# Designing a minibinder for a MarR family regulator

The target is a MarR family winged helix-turn-helix transcriptional regulator from an unclassified Pseudoalteromonas.

Target sequence: MKIDLATFLPYQLTNIATLVSNDFAEVYQAQYGLNIPQWRILANLAQYGQSNARDLCRQANMDKSTVSRAVKALIDKEFVCSQLNEQDKRAALLTLSNNGWTLYEQIAPDALNWEKQLLSALNDEEYAVLNNIFDKLKSKLQQ

Starting binder sequence: DDEDDEELVDELVVEAAEALPEDEVEDYIDENMLLLKGGQFFEDAEEAGVEISDEMMNIAFEAIDKYAEKRGLPKVPDKAAEFIFEQVLKRAQ

Here is the predicted structure of the unmutated complex.
Amino acid sequence: MKIDLATFLPYQLTNIATLVSNDFAEVYQAQYGLNIPQWRILANLAQYGQSNARDLCRQANMDKSTVSRAVKALIDKEFVCSQLNEQDKRAALLTLSNNGWTLYEQIAPDALNWEKQLLSALNDEEYAVLNNIFDKLKSKLQQ
Amino acid sequence: DDEDDEELVDELVVEAAEALPEDEVEDYIDENMLLLKGGQFFEDAEEAGVEISDEMMNIAFEAIDKYAEKRGLPKVPDKAAEFIFEQVLKRAQ
């Protein structure tokens, strides 16, 4: 019995995810000076308004060192704010600054256009099946 | 190497427990503050010429969490985090 790595699902998913992330990074790295972790944090804060570090690690699939460095860099660039919680001054809230929102709003159309170009390789039926497959696998793993 | 990392985490937890009296661990920080403090601490170290690997940073974070868990604390004590960051810095030199 032999595993063919080219068709073994964990290796296929890792390879595709890496290709997607690297190609997508070209949308924001050169023009906006963000690396992949920084973009992921920016996008998550835009989606949820505010987040804690645990949620950022989990949602972006990043370890604590990566999140710690990326959050620090985004604060230094004035794209992310860290504010003391009025109820607990030993707690911090992470949000996008006004500059962070402006940056996100500049990148988001290019991100969606990049996604549209990638998905142009699929017809409507293939796209629907792909999403259904993702849902089924996610549900199986979350049991 | 993973066995060495786990041993180092445990060593850091013991060192913090021995160095910090229980009454000095009253000032807790949340996870966001911990990551912010860690990022600042390790950036300062790198600006001073001490390179801290992602592996060592993650060892520090794991040790801090394990310290709080072992003590039955609801959150990470600020002084324990600072102590453990300093011990990791010393080992990187």

Nothing here has been measured: all structures and effects on binding are computed predictions.

## Binder helices 2 and 3 and nearby loops

What happens when the starting binder, our first template, takes D to P at position 30, L to V at 35, E to D at 43 and F to Y at 61?

Result: This step is predicted to weaken binding greatly, and no reliable pose emerges. In the template, L35 rests against target A53, K64, V67 and S68, and E43 forms a salt bridge with target K72. Shorter side chains may not reach these partners.

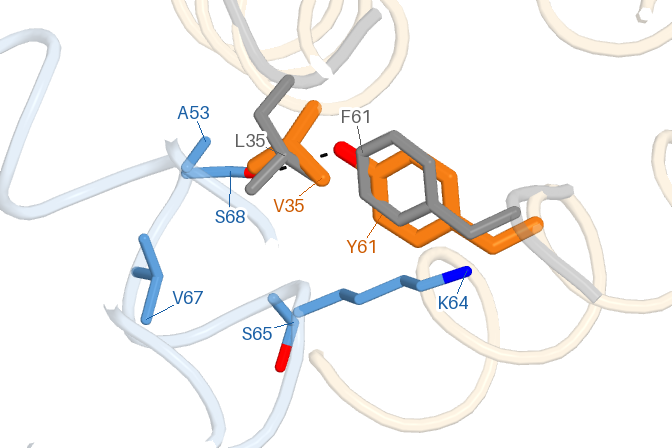
Binder L to V at 35 and F to Y at 61 near target K64 and S68, with old side chains gray, new ones orange and target residues blue. The close-ups each come from a single predicted structure, whose polar contacts are dashed; the discussion ignores those that don't recur across predictions.

What about D to N at position 30, F to Y at 61 and K to L at 75?

Result: Predicted binding weakens sharply, leaving the placement uncertain. Leucine cannot keep binder K75's salt bridge to target D88, but the cause is not isolated.

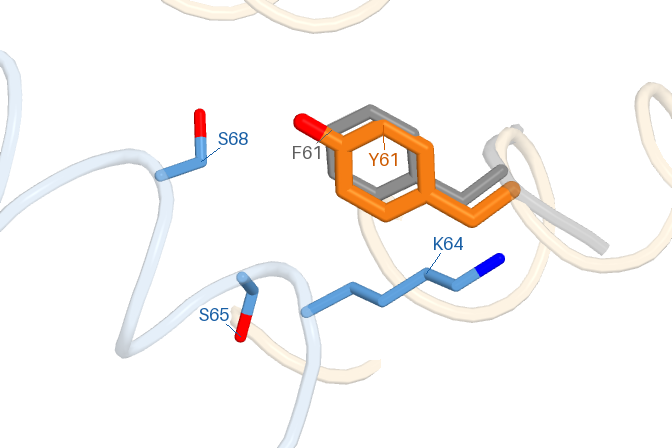
F to Y at 61, overlaid on the template's pose, near target K64, S65 and S68.

How do G to D at position 39, E to D at 43 and E to Y at 46 fare?

Result: They are predicted to weaken binding severely, with no dependable pose. Binder G39 hydrogen-bonds to target S68 through its backbone, and such a close approach may leave little room for a carboxylate.

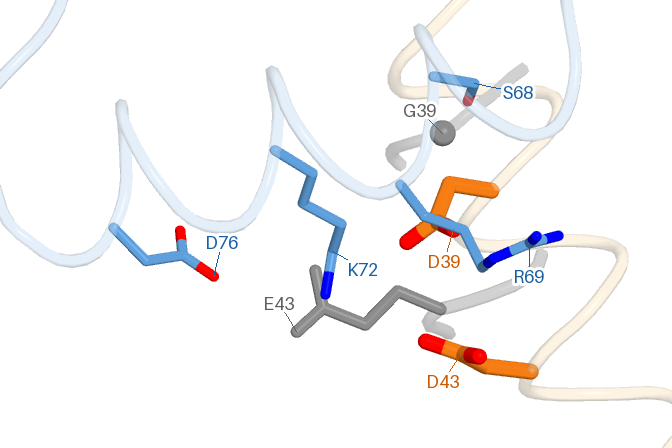
G to D at 39 and E to D at 43 near target S68, R69, K72 and D76.

Suppose the mutations are D to F at position 30, Q to A at 40 and D to V at 54?

Result: Modelled binding is far weaker, and the pose is unresolved. The nonpolar replacements cannot reproduce Q40's hydrogen bond to target K72 or D54's salt bridge to target R69, which may contribute.

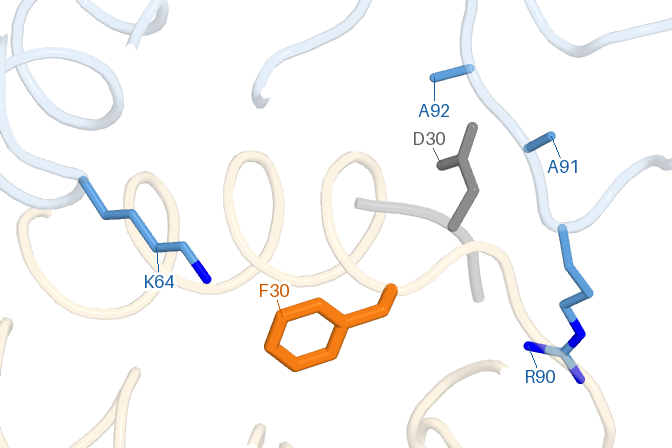
D to F at 30, overlaid on the template's pose, near target R90, A91 and A92.

What follows from D to N at position 30, M to E at 33 and F to Y at 61?

Result: The step is predicted to weaken binding. Y61 still lies against target K64 and S68 and adds a hydrogen bond to S68. However, N30 lacks the old backbone hydrogen bond to target R90, and binder E31 loses its salt bridge to target K64. One new bond need not improve the whole interface.

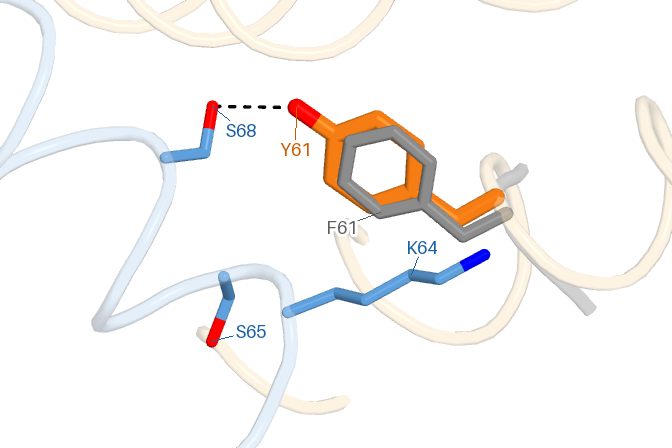
F to Y at 61 beside target K64, S65 and S68.

## Binder helix 2 and its surroundings

What do N to L at position 32, Q to S at 40 and E to F at 43 do?

Result: A large weakening of binding is predicted, without a trustworthy pose. In the template, N32 hydrogen-bonds to the backbone of target A53 and A92. Leucine has a similar size but no polar group to do this.

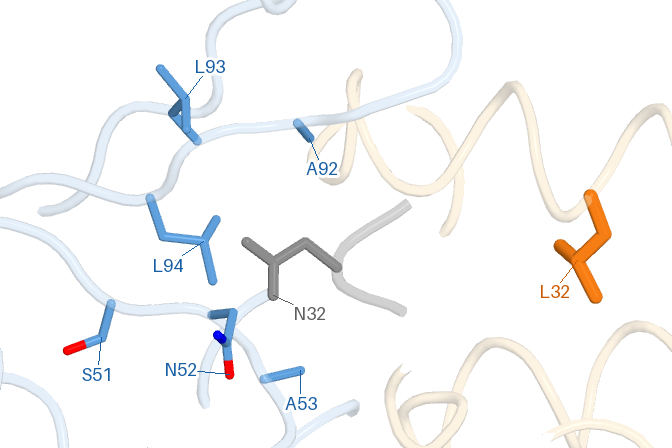
N to L at 32, overlaid on the template's pose, near target A53, A92 and L94.

How does the binder respond to Y to N at position 28, L to W at 35 and M to K at 57?

Result: Predicted binding weakens drastically, and no clear pose remains. Tryptophan may crowd L35's niche, while lysine puts a charge where M57 leans on target S65.

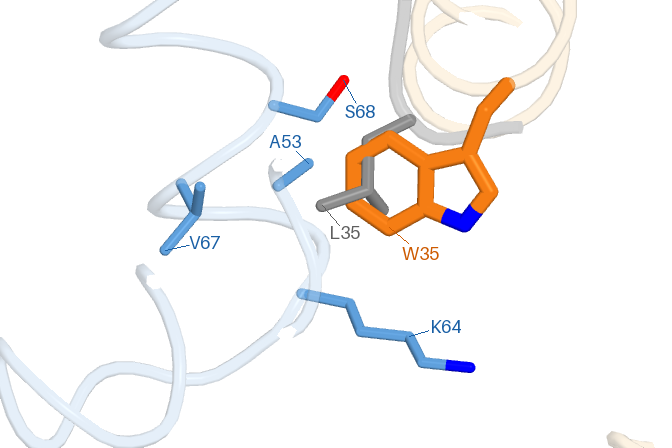
L to W at 35 near target A53, K64, V67 and S68.

What if I to V at position 29, E to N at 31, E to R at 46 and N to K at 58 come together?

Result: Binding is predicted to weaken greatly, with the placement in doubt. The template's E31 pairs with target R54 and K64, and its N58 hydrogen-bonds to target D63 and S65. Both arrangements probably suffer.

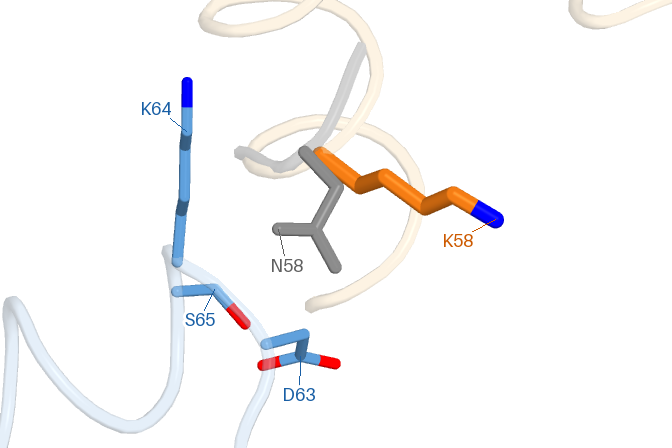
N to K at 58, overlaid on the template's pose, near target D63, K64 and S65.

What comes of E to R at position 31, L to F at 36, Q to G at 40 and D to N at 54?

Result: Much weaker binding is predicted, with no reliable pose. Binder R31 could repel target R54 and K64, and phenylalanine may fit poorly where L36 meets target L94.

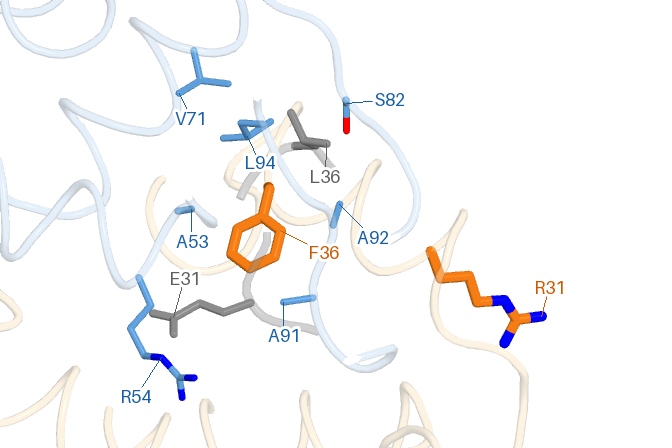
L to F at 36 and E to R at 31 near target R54, A92 and L94.

And I to S at position 29, L to V at 35 and Q to W at 40?

Result: These are predicted to weaken binding heavily, leaving the pose unsettled. Valine is shorter than leucine and less suited to a helix, so it may fill the space by target A53 poorly.

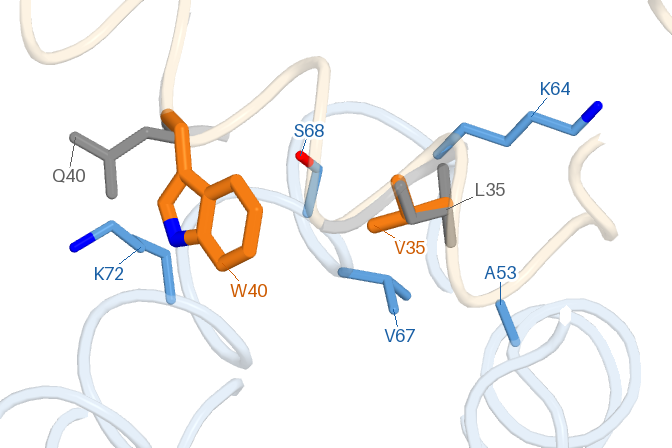
L to V at 35 and Q to W at 40, overlaid on the template's pose, near target A53, S68 and K72.

What is the effect of E to D at position 31, L to W at 35 and F to W at 61?

Result: Modelled binding weakens steeply, and the binder cannot be placed with confidence. L35 and F61 both touch target K64 and S68, so enlarging them together may overfill that surface.

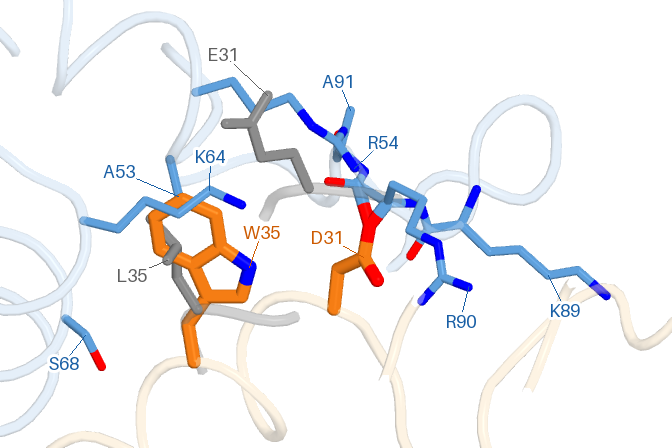
L to W at 35 and E to D at 31 near target A53, R54, K64 and S68.

How about Q to Y at position 40, E to D at 46 and D to V at 78?

Result: This combination is predicted to weaken binding. Y40 lies against target K72 without glutamine's hydrogen bond, and V78 gives up a salt bridge to target R90. Position 46 makes no stable contact either way, so the lost polar bonds are the likelier explanation.

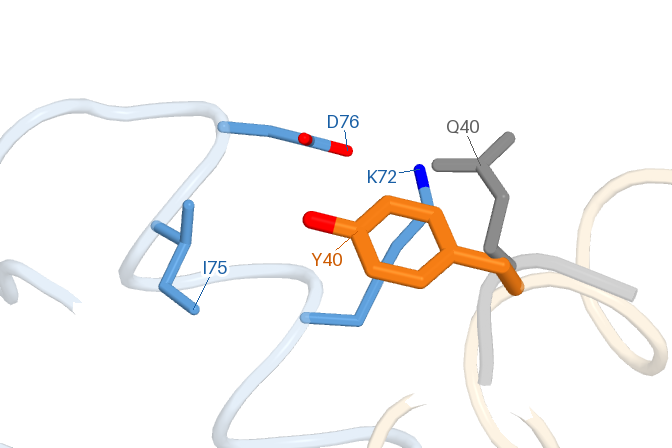
Q to Y at 40 beside target K72, I75 and D76.

What do D to N at position 30, E to G at 31, L to S at 35 and F to M at 61 bring?

Result: The prediction is far weaker binding and an uncertain pose. Glycine removes E31's charge, and serine removes most of L35's nonpolar surface, plausibly undermining the contact around target K64.

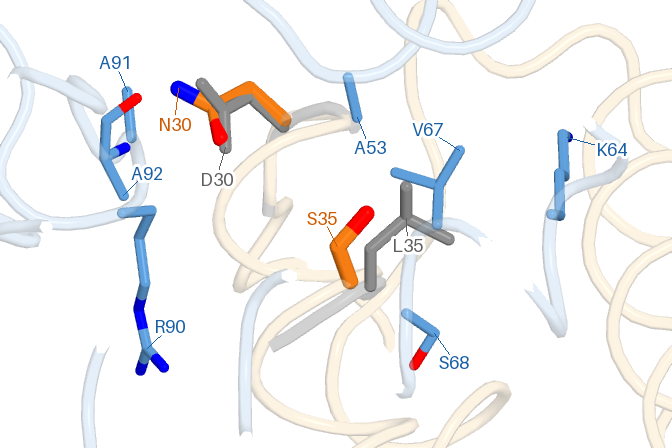
L to S at 35 and D to N at 30, overlaid on the template's pose, near target A53, K64 and R90.

## Facing target S65 to K72 and the neighboring strands

What happens with M to E at position 33, G to A at 39 and F to Q at 42?

Result: The step is predicted to strengthen binding, and all its mutations enter the template. A39 keeps the backbone hydrogen bond to target S68 and now nestles against S68, R69 and K72. Q42 hydrogen-bonds to target R69, where phenylalanine had no lasting contact, while E33 makes no stable contact.

The pose shifts, and binder N32 gains a hydrogen bond to target S82. A small methyl group and a well-placed amide plausibly suit this surface, though neither is tested alone.

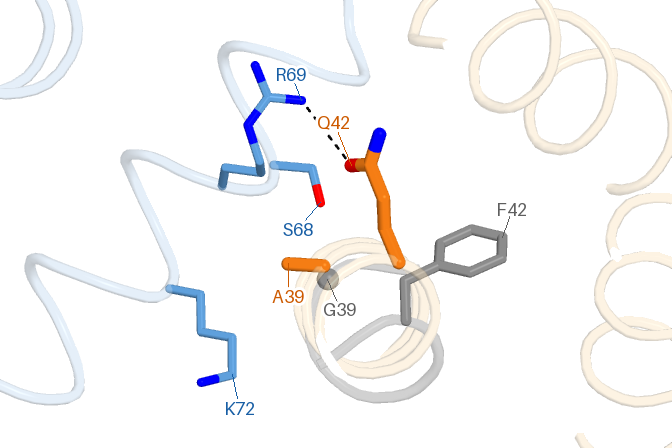
G to A at 39 and F to Q at 42 beside target S68, R69 and K72.

How does this template take N to T at position 32, L to E at 36 and D to Y at 54?

Result: Binding is predicted to weaken greatly. T32 trades hydrogen bonds to target S82 and the L93 backbone for others to the A53 and A92 backbone. E36 bonds to S82 but leaves target K72, and Y54 touches target R69 without the old salt bridge. Placing a charge against nonpolar target I75 may also be costly.

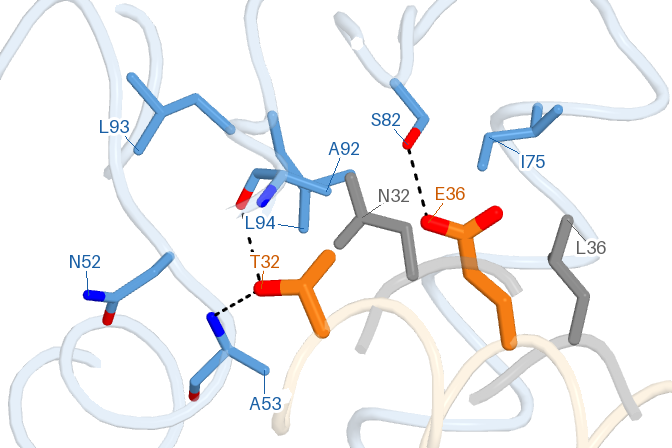
N to T at 32 and L to E at 36 near target I75, S82, A92 and L93.

What about D to N at position 30, D to R at 54, M to L at 56 and K to L at 75?

Result: Together they are predicted to strengthen binding, and this becomes the template. Binder R54 forms a salt bridge with target D63, replacing aspartate's bridge to target R69, and its backbone hydrogen-bonds to target S65. N30 still touches target A92, L75 still touches target K89, and L56 stays off the interface.

The new charge pairing is a plausible cause, but it is not isolated. N30 and L75 also appear in an earlier weakened variant, so context seems to matter.

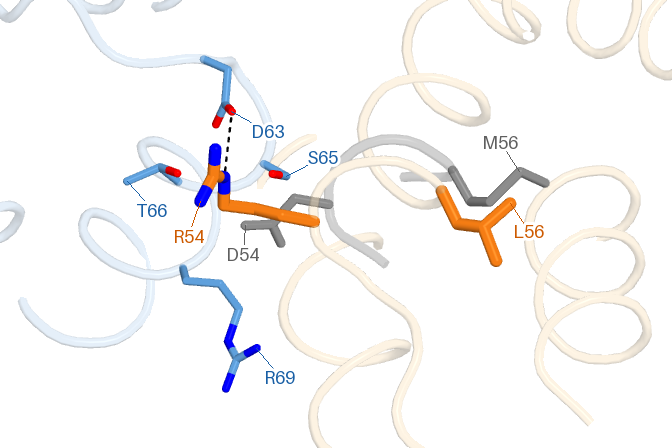
D to R at 54 and M to L at 56 near target D63, S65 and R69.

What follows N to H at position 32, R to L at 54, N to S at 58 and L to T at 75?

Result: Predicted binding weakens sharply, with no dependable pose, so the template stands. Leucine cannot form the bridge to target D63, serine may fall short of N58's partners, and histidine may disturb N32's hydrogen bonds.

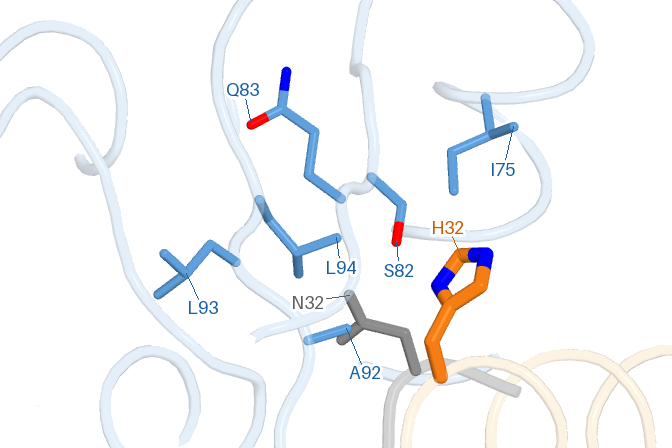
N to H at 32 near target S82, A92, L93 and L94.

## The interface as a whole

The best design carries N30, E33, A39, Q42, R54, L56 and L75. It is predicted to bind far more strongly than the starting binder, with a confidently modelled interface.

Final binder sequence: DDEDDEELVDELVVEAAEALPEDEVEDYINENELLLKGAQFQEDAEEAGVEISRELMNIAFEAIDKYAEKRGLPLVPDKAAEFIFEQVLKRAQ

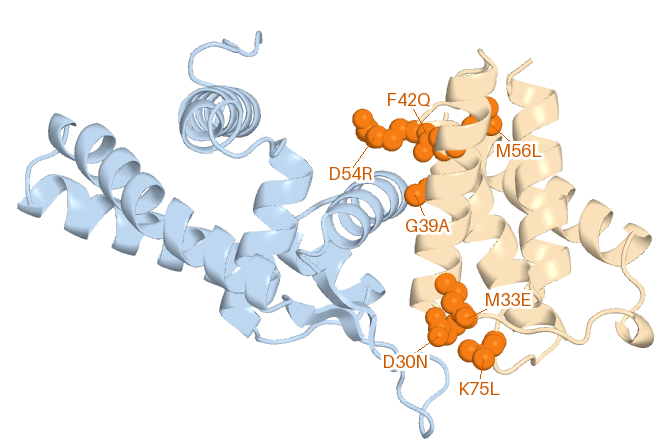
The final complex, with the target pale blue, the binder pale orange and side chains that differ from the start as orange spheres.

Because mutations always come in groups, preferences at single positions are inferences. The predictions favor a snug nonpolar center: binder L35 and F61 against target K64 and S68, L36 against target K72 and I75, and a small alanine at 39.

Around it, they favor matched polar groups. Binder N32 bonds to target S82 and the L93 backbone, and N58 to target D63 and S65. Binder Q42 and E46 meet target R69, Q40 and E43 meet target K72, and D65 meets target K64. Binder E31 bonds to the backbone of target R54, while arginine at binder position 54 pairs with target D63.

The predictions argue against shrinking or enlarging L35, putting a negative charge at 36 or 39, and replacing E31, N32, Q40, E43 or N58 with side chains that cannot keep their polar bonds.